Target, phospholipase A2 from Arctia plantaginis: MMNLCTKWCGAGNIADGYEDLGTEIEADMCCRDHDNCPEVIPGGETRHNLTNTVFYSRLSCHCDNTFHRCLKSADTRAANIIGNIYFNALQTKCYRKDYPILKCTKRGGWFNTKCLAYSYDTKAEQQYQWFDVKEF

Starting antibody Fv, heavy and light chains: VH: QVQLVQSGAEVKKPGASVKVSCKASGYTSTNVFFHWVRQAPGQGLEWMGWIFKNPDFLNYAQKFQGRVTMTRDTSISTAYMELSRLRSDDTAVYYCARADDSDHPLVPMLFDYWGQGTLVTVSS VL: DIQMTQSPSSLSASVGDRVTITCRASQSIGYLLNWYQQKPGKAPKLLIYAAALLYSGVPSRFSGSGSGTDFTLTISSLQPEDFATYYCQQVYGERWTFGQGTKVEIK

Predicted complex (target, then binder):
Amino acid sequence: MMNLCTKWCGAGNIADGYEDLGTEIEADMCCRDHDNCPEVIPGGETRHNLTNTVFYSRLSCHCDNTFHRCLKSADTRAANIIGNIYFNALQTKCYRKDYPILKCTKRGGWFNTKCLAYSYDTKAEQQYQWFDVKEF
Amino acid sequence: QVQLVQSGAEVKKPGASVKVSCKASGYTSTNVFFHWVRQAPGQGLEWMGWIFKNPDFLNYAQKFQGRVTMTRDTSISTAYMELSRLRSDDTAVYYCARADDSDHPLVPMLFDYWGQGTLVTVSS
Amino acid sequence: DIQMTQSPSSLSASVGDRVTITCRASQSIGYLLNWYQQKPGKAPKLLIYAAALLYSGVPSRFSGSGSGTDFTLTISSLQPEDFATYYCQQVYGERWTFGQGTKVEIK
């Protein structure tokens, strides 16, 4: 039976450095790159006038979208478990600088609570704001 | 490796309060979660809550709302759990447990490192 | 709060046996379930997280499976050091809960 051991995907203390990967190499590489995202708002902190009200870090949409693609490409059992938790179960958000959101134009996810597409006020200055992460 | 060392056993009377400490040693970040779990004699594990940053970021189990206060002093890498209005059924071993930095949402959910436990006995 | 119900509450087994312990959640928790081992007088140890991910340093004879409401911990070939009490824990909701435990005893 294959062991689903990762060093970066929920147990970051157990990695001994950037090159130290678990036996689930593909998923662990995705998590490692995500952990090293420089665009982060830690749990409970405020940056860019955005307050992260959850206990875990929220990252830029660029890092989260890269993570989503990485896990989909890996397509291992570990990657699919991790992706399901992060993108579907936690209802987390990512941040980016963009034109102000006018409204959600497409909904999805369980009970239609996740916004999949937005319309924008392209005449206003861009600002940092929260966006729902993609479905996994 | 990180070690968690808790304060010593305590005997209390009903109605009193107890404050248990949990000091992390070894290399540790201030961006860590501390969890508190208790276990009554011969019983299972009971989660009490977690604290990330003092005092603004914490969560208590419903059963302990109004009686428990969790705090930390990051300058000495120590977490505290205070339980007030003690009853005889609060007699238990109280554990602290630590999760790592918030690199991923799975990390705060892990009880990777545990203290040795602190026996609190509540008797008249 | 989400109730976690383990089965069986205790079992007797011999070294080399395959042991299966189940855990049922009162509502779907996705993959957000951990398994712990506890020996008498000791703090618990993390074995499995996210239903199926093996924690570093845990022997490969331990495995986890399931999602949603039904989860299983399997020990493929029981060793003398595996006689202990095992707990599942949900980490889906805002308030986390443990199962009541399963004691694995020597036969």
């Amino acid at each position: 039976m294959m062991n689903l051991c990762t060093k970066w995907c929920g147990a970051g203390n157990i990695a001994d450095g950037y090159e130290d990967l678990g036996t689930e190499i593909e998923a662990d590489m995705c998590c490692r790159d995500h952990d090293n995202c420089p665009e982060v708002i830690p749990g409970g902190e405020t940056r860019h006038n955005l307050t992260n009200t959850v206990f875990y870090s929220r990252l830029s949409c660029h890092c989260d979208n890269t993570f989503h693609r990485c896990l989909k490409s890996a397509d291992t059992r570990a990657a699919n478990i991790i992706g399901n938790i992060y993108f579907n179960a936690l209802q987390t958000k990512c941040y980016r600088k963009d034109y102000p959101i006018l409204k959600c134009t497409k909904r999805g996810g369980w009970f239609n609570t996740k916004c999949l597409a937005y319309s924008y006020d392209t005449k206003a200055e861009q600002q940092y704001q929260w966006f729902d992460v993609k479905e996994f | 490796q990180v070690q968690l060392v808790q304060s010593g056993a305590e005997v209390k009377k009903p109605g009193a309060s107890v404050k248990v400490s949990c000091k992390a040693s070894g290399y540790t970040s201030t961006n860590v979660f501390f969890h508190w779990v208790r276990q009554a004699p011969g019983q299972g594990l009971e989660w009490m809550g977690w604290i990330f940053k003092n005092p603004d970021f914490l969560n208590y189990a419903q059963k302990f709302q109004g009686r428990v206060t969790m705090t930390r002093d990051t300058s000495i890498s120590t977490a505290y759990m205070e339980l007030s209005r003690l009853r005889s059924d609060d007699t238990a071993v109280y554990y602290c447990a630590r999760a790592d930095d918030s690199d991923h949402p799975l990390v705060p959910m892990l009880f990777d490192y545990w203290g040795q436990g602190t026996l609190v006995t509540v008797s008249s | 709060d989400i109730q976690m119900t383990q089965s069986p509450s205790s079992l007797s087994a011999s070294v080399g046996d395959r042991v299966t312990i189940t855990c049922r959640a009162s509502q779907s928790i996705g993959y957000l379930l951990n398994w712990y081992q506890q020996k008498p007088g000791k703090a618990p140890k993390l074995l499995i997280y996210a239903a199926a991910l093996l924690y570093s340093g845990v022997p490969s004879r331990f495995s986890g499976s399931g999602s949603g409401t039904d989860f299983t911990l399997t020990i493929s070939s029981l060793q003398p050091e595996d006689f202990a009490t095992y707990y599942c824990q949900q980490v889906y909701g805002e308030r986390w809960t443990f199962g009541q435990g399963t004691k694995v005893e020597i036969k």

The site combines a loop around the target's Gly10, a loop region spanning Pro42 to Ser57, and helical surface bearing Asp35, Ile81, Ile85 and Leu90. Heavy-chain aromatics surround the target's Phe55, heavy CDR-H3 reaches across the middle, and the light chain covers the isoleucines. Every structure and binding effect here comes from computation, not experiment.

Antibody residues are marked heavy or light and numbered sequentially along each chain; unmarked residues are the target's. The starting design is the first lead.

Which is predicted to bind more strongly, light Y31T/S56Y or the current lead? The lead, by far. Light Tyr31 in CDR-L1 lies against Ile81, Asn84 and Ile85, while light Ser56 in CDR-L2 meets Ile14. The variant cannot be placed reliably. Threonine may be too short to cover the helix, but either swap could be responsible.

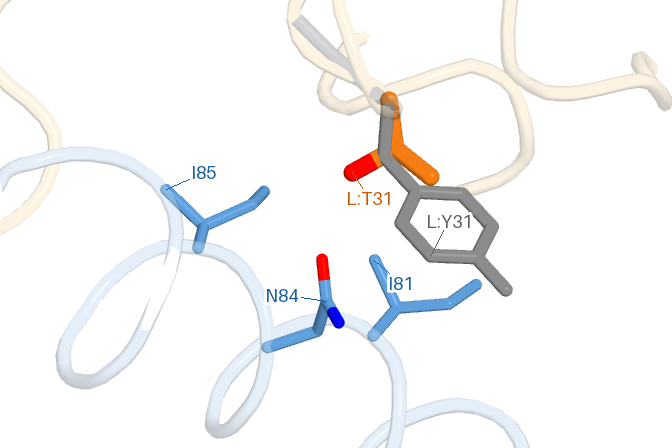
Light Y31T, overlaid on the earlier pose near Ile81, Asn84 and Ile85, with the old side chain gray, the new one orange and target residues blue. Dashes in these pictures mark polar contacts in a single prediction; only those that persist from model to model count as bonds in the text.

Does heavy F52K outperform the current lead in predicted binding? Yes, and it becomes the lead. In CDR-H2, a ring resting against Gly43 gives way to a lysine that hydrogen-bonds to its backbone. Heavy Lys53 trades its Glu45 salt bridge for a bond to the Gly44 backbone, and heavy Leu110 leaves Ala11. Glycines leave their backbone accessible, which probably favors a flexible donor.

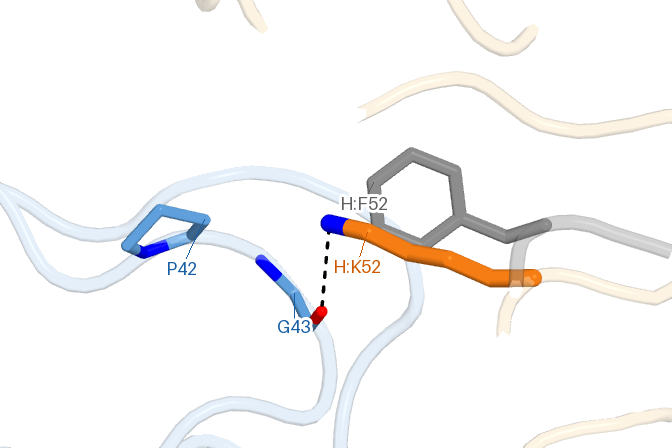
Heavy F52K beside Pro42 and Gly43.

Would light L32K be expected to bind less well than the current lead? Yes, far less well. Light Leu32 in CDR-L1 rests against Ile85, and with lysine there no dependable complex emerges. Burying a charge against this hydrophobic helix is a likely cost.

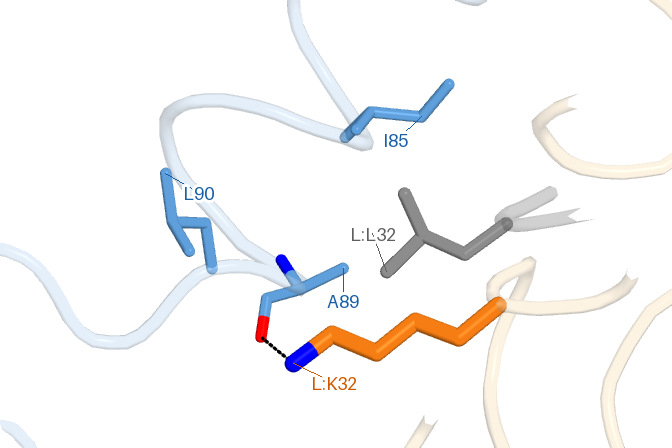
Light L32K near Ile85, Ala89 and Leu90.

How does heavy S102R with light A50S/S56T/Y92F rank against the current lead? Their predicted binding looks equivalent, so the lead stays. Heavy Ser102 in CDR-H3 only grazes Asp35, whereas arginine forms a salt bridge with it and reaches Thr6 and Trp8. The light positions, in CDR-L2 and CDR-L3, make marginal contact at most, before and after. Heavy Pro105 loses Leu90, which may offset the new bridge.

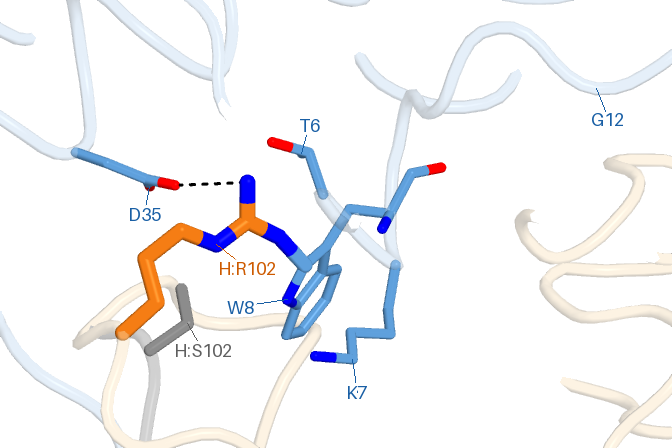
Heavy S102R among Thr6, Trp8 and Asp35.

Does heavy S102H/P105M with light A50F/L53K beat the current lead? No, predicted binding is far weaker, with no trustworthy pose. Heavy Pro105 in CDR-H3 normally nestles against Tyr56, Tyr86 and Leu90, and light Leu53 in CDR-L2 against Leu4, Ala78 and Ile82. The other two positions merely brush the target. Charge at light 53 or crowding at light 50, near Ile81 and Ile85, could hurt, but neither is tested alone.

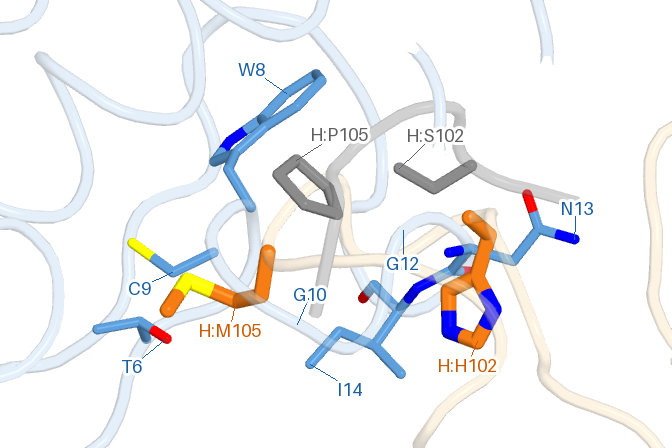
Heavy P105M/S102H, overlaid on the earlier pose near Trp8, Cys9 and Gly10.

Would heavy H104N with light W96L bind less well than the current lead? Yes, much less well by prediction, and its placement is uncertain. Heavy His104 in CDR-H3 contacts Cys9 and Asp35, and light Trp96 in CDR-L3 helps enclose Phe55. Both swaps remove a ring, and this pair cannot show which matters.

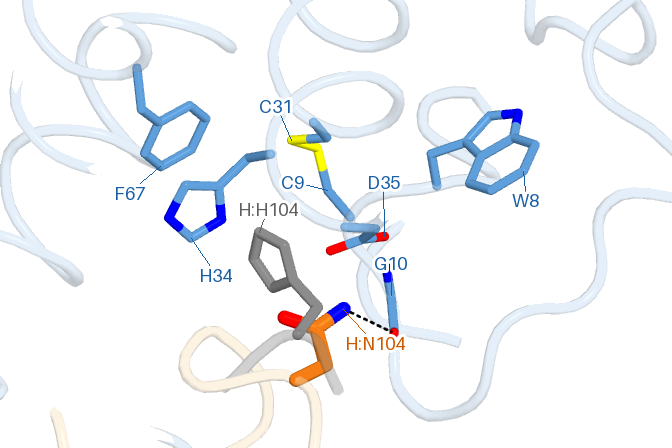
Heavy H104N near Cys9, Asp35 and Phe67.

Which is modelled as stronger, heavy P105L with light S56T or the current lead? Neither, so the lead stays. Heavy Leu105 keeps the proline's partners, Tyr56, Tyr86 and Leu90, suggesting that this hydrophobic pocket accepts another nonpolar side chain. Light Thr56 picks up Ile14, where the lead's serine has no lasting contact, without evident benefit.

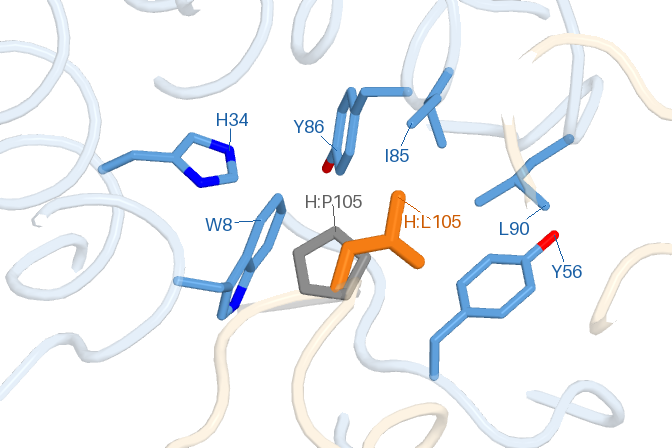
Heavy P105L beside Tyr56, Tyr86 and Leu90.

Does light L32K/W96F outperform the current lead? No, it falls far short in predicted binding and has no reliable pose. The swaps alter the residues facing Ile85 and Phe55, respectively. Light L32K alone already causes a large drop, so little can be learned about the smaller ring at light 96.

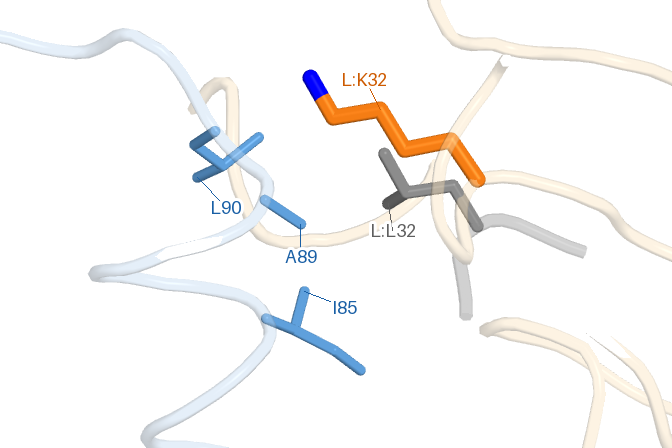
Light L32K near Ile85, Ala89 and Leu90.

Would light L32Y be predicted to bind less well than the current lead? Yes, by a wide margin. Leucine's contact with Ile85 gives way to an uncertain complex. Tyrosine is uncharged, so charge cannot be the whole story at light 32. The space probably needs a compact, nonpolar side chain.

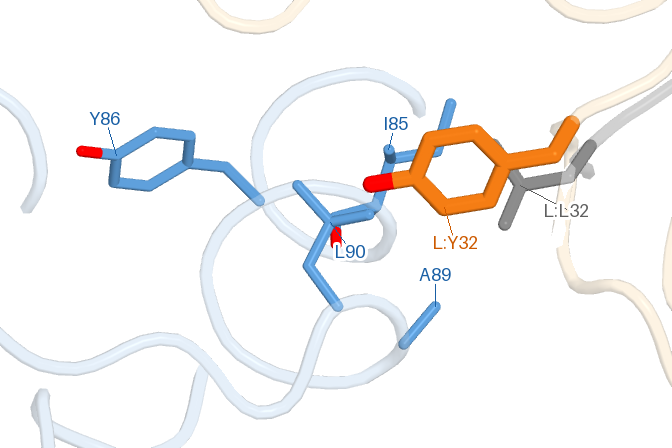
Light L32Y, overlaid on the earlier pose near Ile85, Tyr86 and Leu90.

Where does heavy F57Y/D101Y with light L54F/S56H rank against the current lead? Far below it in predicted binding. Heavy Phe57 in CDR-H2 spans Gly43, Gly44, Thr53, Val54 and Phe55. Light Leu54 in CDR-L2 touches Asn3 and pairs backbones with Leu4, while heavy Asp101 and light Ser56 have no persistent partners. All four side chains grow, but without a dependable pose the cause stays unclear.

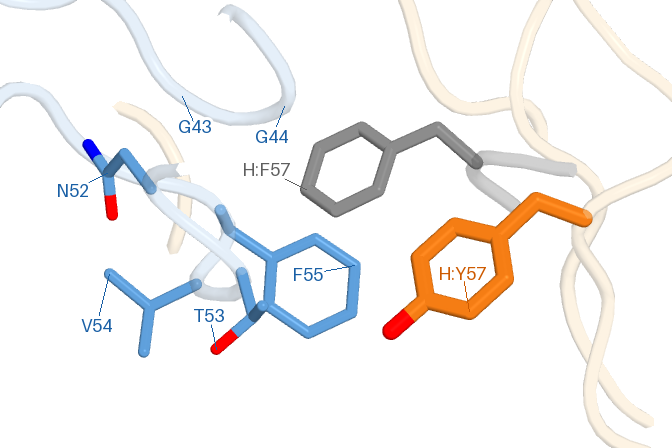
Heavy F57Y near Gly43, Gly44, Val54 and Phe55.

Does heavy P105K with light Y49H improve on the current lead? No, it is computed to be far weaker and cannot be positioned with confidence. Lysine brings charge to the residue facing Tyr56, Tyr86 and Leu90. Histidine shortens light Tyr49, a framework residue that hydrogen-bonds to Thr6 and leans on Gly10. Either change could be costly.

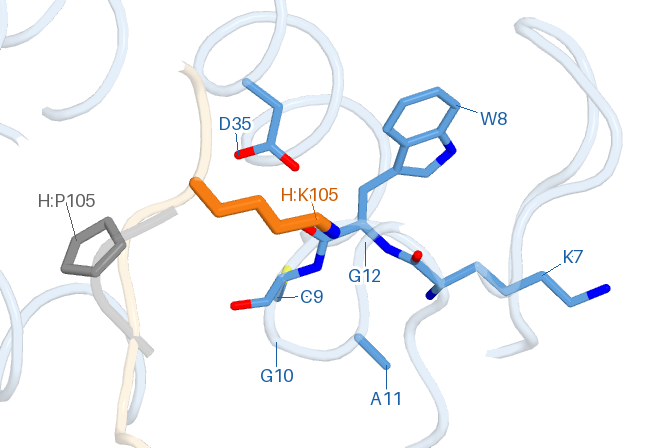
Heavy P105K, overlaid on the earlier pose near Trp8, Gly10 and Asp35.

Would heavy F57W/L106I with light L32R/L53T bind less well than the current lead? Yes, far less well by prediction, with no settled pose. Heavy 57 gains bulk beside Phe55, and heavy Leu106 in CDR-H3, which contacts Cys9 and Ile85, changes shape. Both light leucines facing the helix turn polar. Light Arg32 is a suspect given the earlier results there, though it is not isolated.

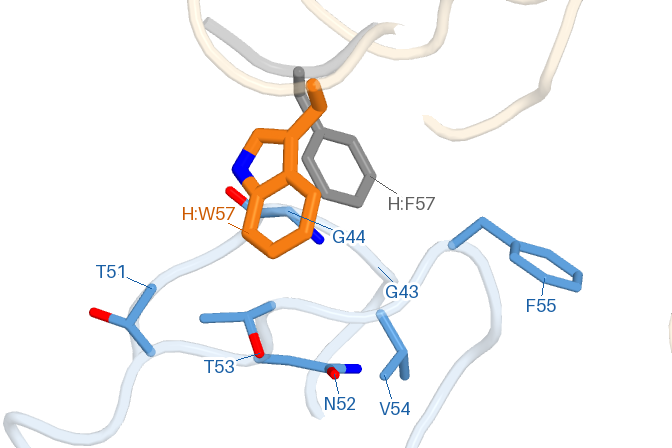
Heavy F57W, overlaid on the earlier pose near Gly43, Thr53 and Phe55.

Which is predicted to bind more strongly, heavy V107Q or the current lead? They look alike, and the lead stays. Heavy Val107 in CDR-H3 touches Gly10, while glutamine finds no regular partner. That contact apparently contributes little.

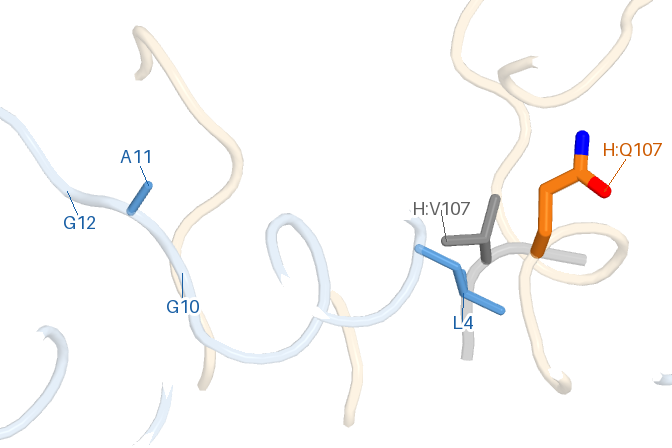
Heavy V107Q near Gly10, Ala11 and Gly12.

Does heavy S102R with light G30N outperform the current lead? Yes, by a large predicted margin, and both swaps carry forward. Light Asn30 in CDR-L1 reaches Ala89, where glycine offered no lasting contact. Heavy Arg102 only skims Ser57, without the Asp35 bridge seen earlier. Wider coverage of the helix may help, but neither swap is isolated, and these modest changes hardly explain so large a gain.

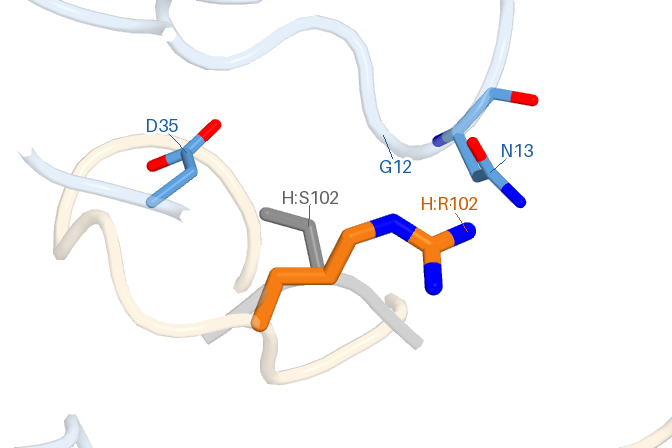
Heavy S102R near Gly12, Asn13 and Asp35.

Would heavy F57Y be expected to bind less well than the current lead? Yes, less well. Tyrosine adds hydrogen bonds to the backbones of Gly44, Val54 and Phe55, but loses phenylalanine's packing against Thr53 and Val54. Elsewhere, heavy Asp100 gains Gly12, heavy His104 trades Phe67 for Cys9, and light Tyr49 loses a bond to the Cys9 backbone. The new bonds may not repay the cost of burying a hydroxyl and shifting the fit.

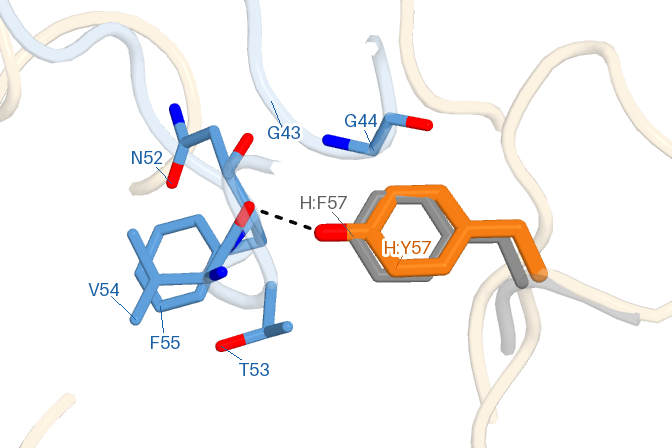
Heavy F57Y beside Gly44, Thr53, Val54 and Phe55.

How does heavy D101G with light N30Q/Y31L/L32R rank against the current lead? The lead is modelled as far stronger, and the variant's pose is unresolved. Heavy Asp101 in CDR-H3 only brushes the target, but the three CDR-L1 residues cover Ile81, Asn84, Ile85 and Ala89. Reshaping that whole surface, with a charge at light 32, plausibly spoils the fit, though the blame cannot be divided.

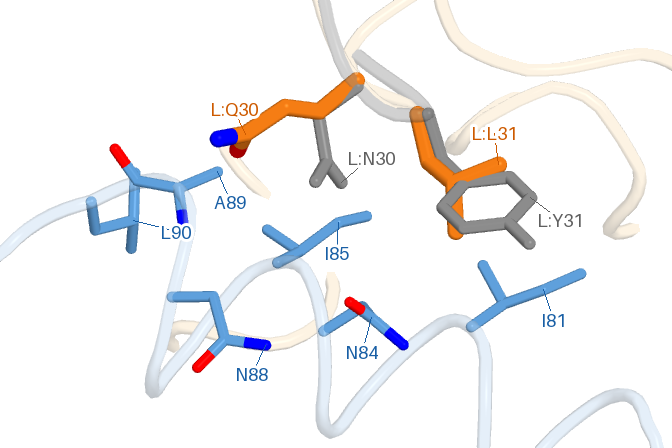
Light Y31L/N30Q, overlaid on the earlier pose near Ile81, Asn84, Ile85 and Ala89.

Does heavy F33Y/R102G/H104N/P108K outperform the current lead? Yes, predicted binding improves, and it becomes the lead. Heavy Tyr33 in CDR-H1 keeps the ring contact with Phe55 and adds a hydrogen bond to its backbone. In CDR-H3, heavy Asn104 exchanges histidine's contacts with Cys31 and Phe67 for hydrogen bonds to Asp35 and the Trp8 backbone. Heavy Lys108 holds Phe55 as proline did and adds Tyr56.

Heavy Gly102 gives up a faint touch on Ser57, while heavy Asp103 now pairs backbones with that residue. Light Tyr49 loses its Cys9 bond. Better-matched polar groups may explain the gain, but no single swap earns the credit. Heavy Asn104 is evidently acceptable here, so the earlier drop may reflect light W96L or the different surroundings.

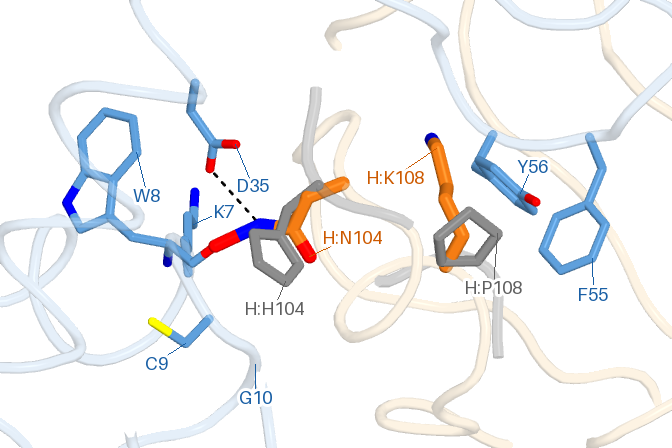
Heavy H104N/P108K among Trp8, Asp35, Phe55 and Tyr56.

That design is the best overall, with a confidently modelled interface and far stronger predicted binding than the start. Its net swaps are heavy F33Y/F52K/S102G/H104N/P108K and light G30N.

Final sequences: VH: QVQLVQSGAEVKKPGASVKVSCKASGYTSTNVYFHWVRQAPGQGLEWMGWIKKNPDFLNYAQKFQGRVTMTRDTSISTAYMELSRLRSDDTAVYYCARADDGDNPLVKMLFDYWGQGTLVTVSS VL: DIQMTQSPSSLSASVGDRVTITCRASQSINYLLNWYQQKPGKAPKLLIYAAALLYSGVPSRFSGSGSGTDFTLTISSLQPEDFATYYCQQVYGERWTFGQGTKVEIK

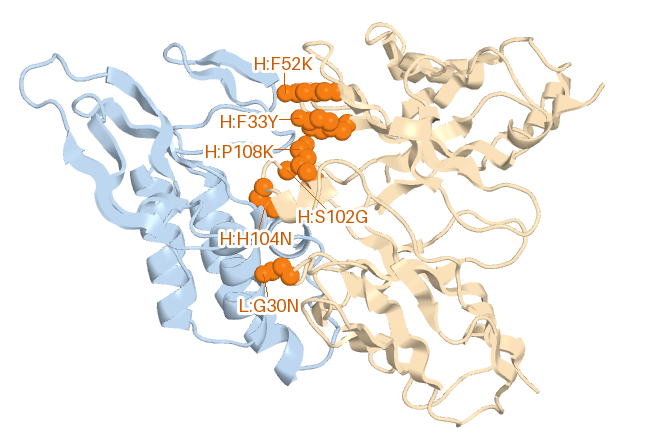
The final complex, with the target pale blue, the antibody pale orange and side chains that differ from the start as orange spheres.

The predictions favor a binder that covers two hydrophobic areas. Around Phe55, keep aromatics at heavy 33, heavy 50 and light 96, and phenylalanine at heavy 57. Along the Ile81 to Leu90 helix, keep light Tyr31, light Leu32, light Leu53 and heavy Leu106, with a nonpolar residue such as proline or leucine at heavy 105. Of these, light Leu32 and heavy Phe57 have direct support from single swaps.

Around those areas, the models favor well-placed hydrogen bonds. The clearest case is heavy Lys52, which reaches the Gly43 backbone and, in the final complex, Glu45. Heavy Tyr33 at Phe55, heavy Asn104 at Trp8 and Asp35, and light Asn30 at Asn84 fit the pattern, though they arrive in combinations. Heavy 102 and 107 appear tolerant.

The predictions argue against charge or a bulky ring at light 32, against a hydroxyl on heavy Phe57, and, less certainly, against making the other helix-facing hydrophobic residues polar. An added hydrogen bond seems a poor trade when it disturbs close packing.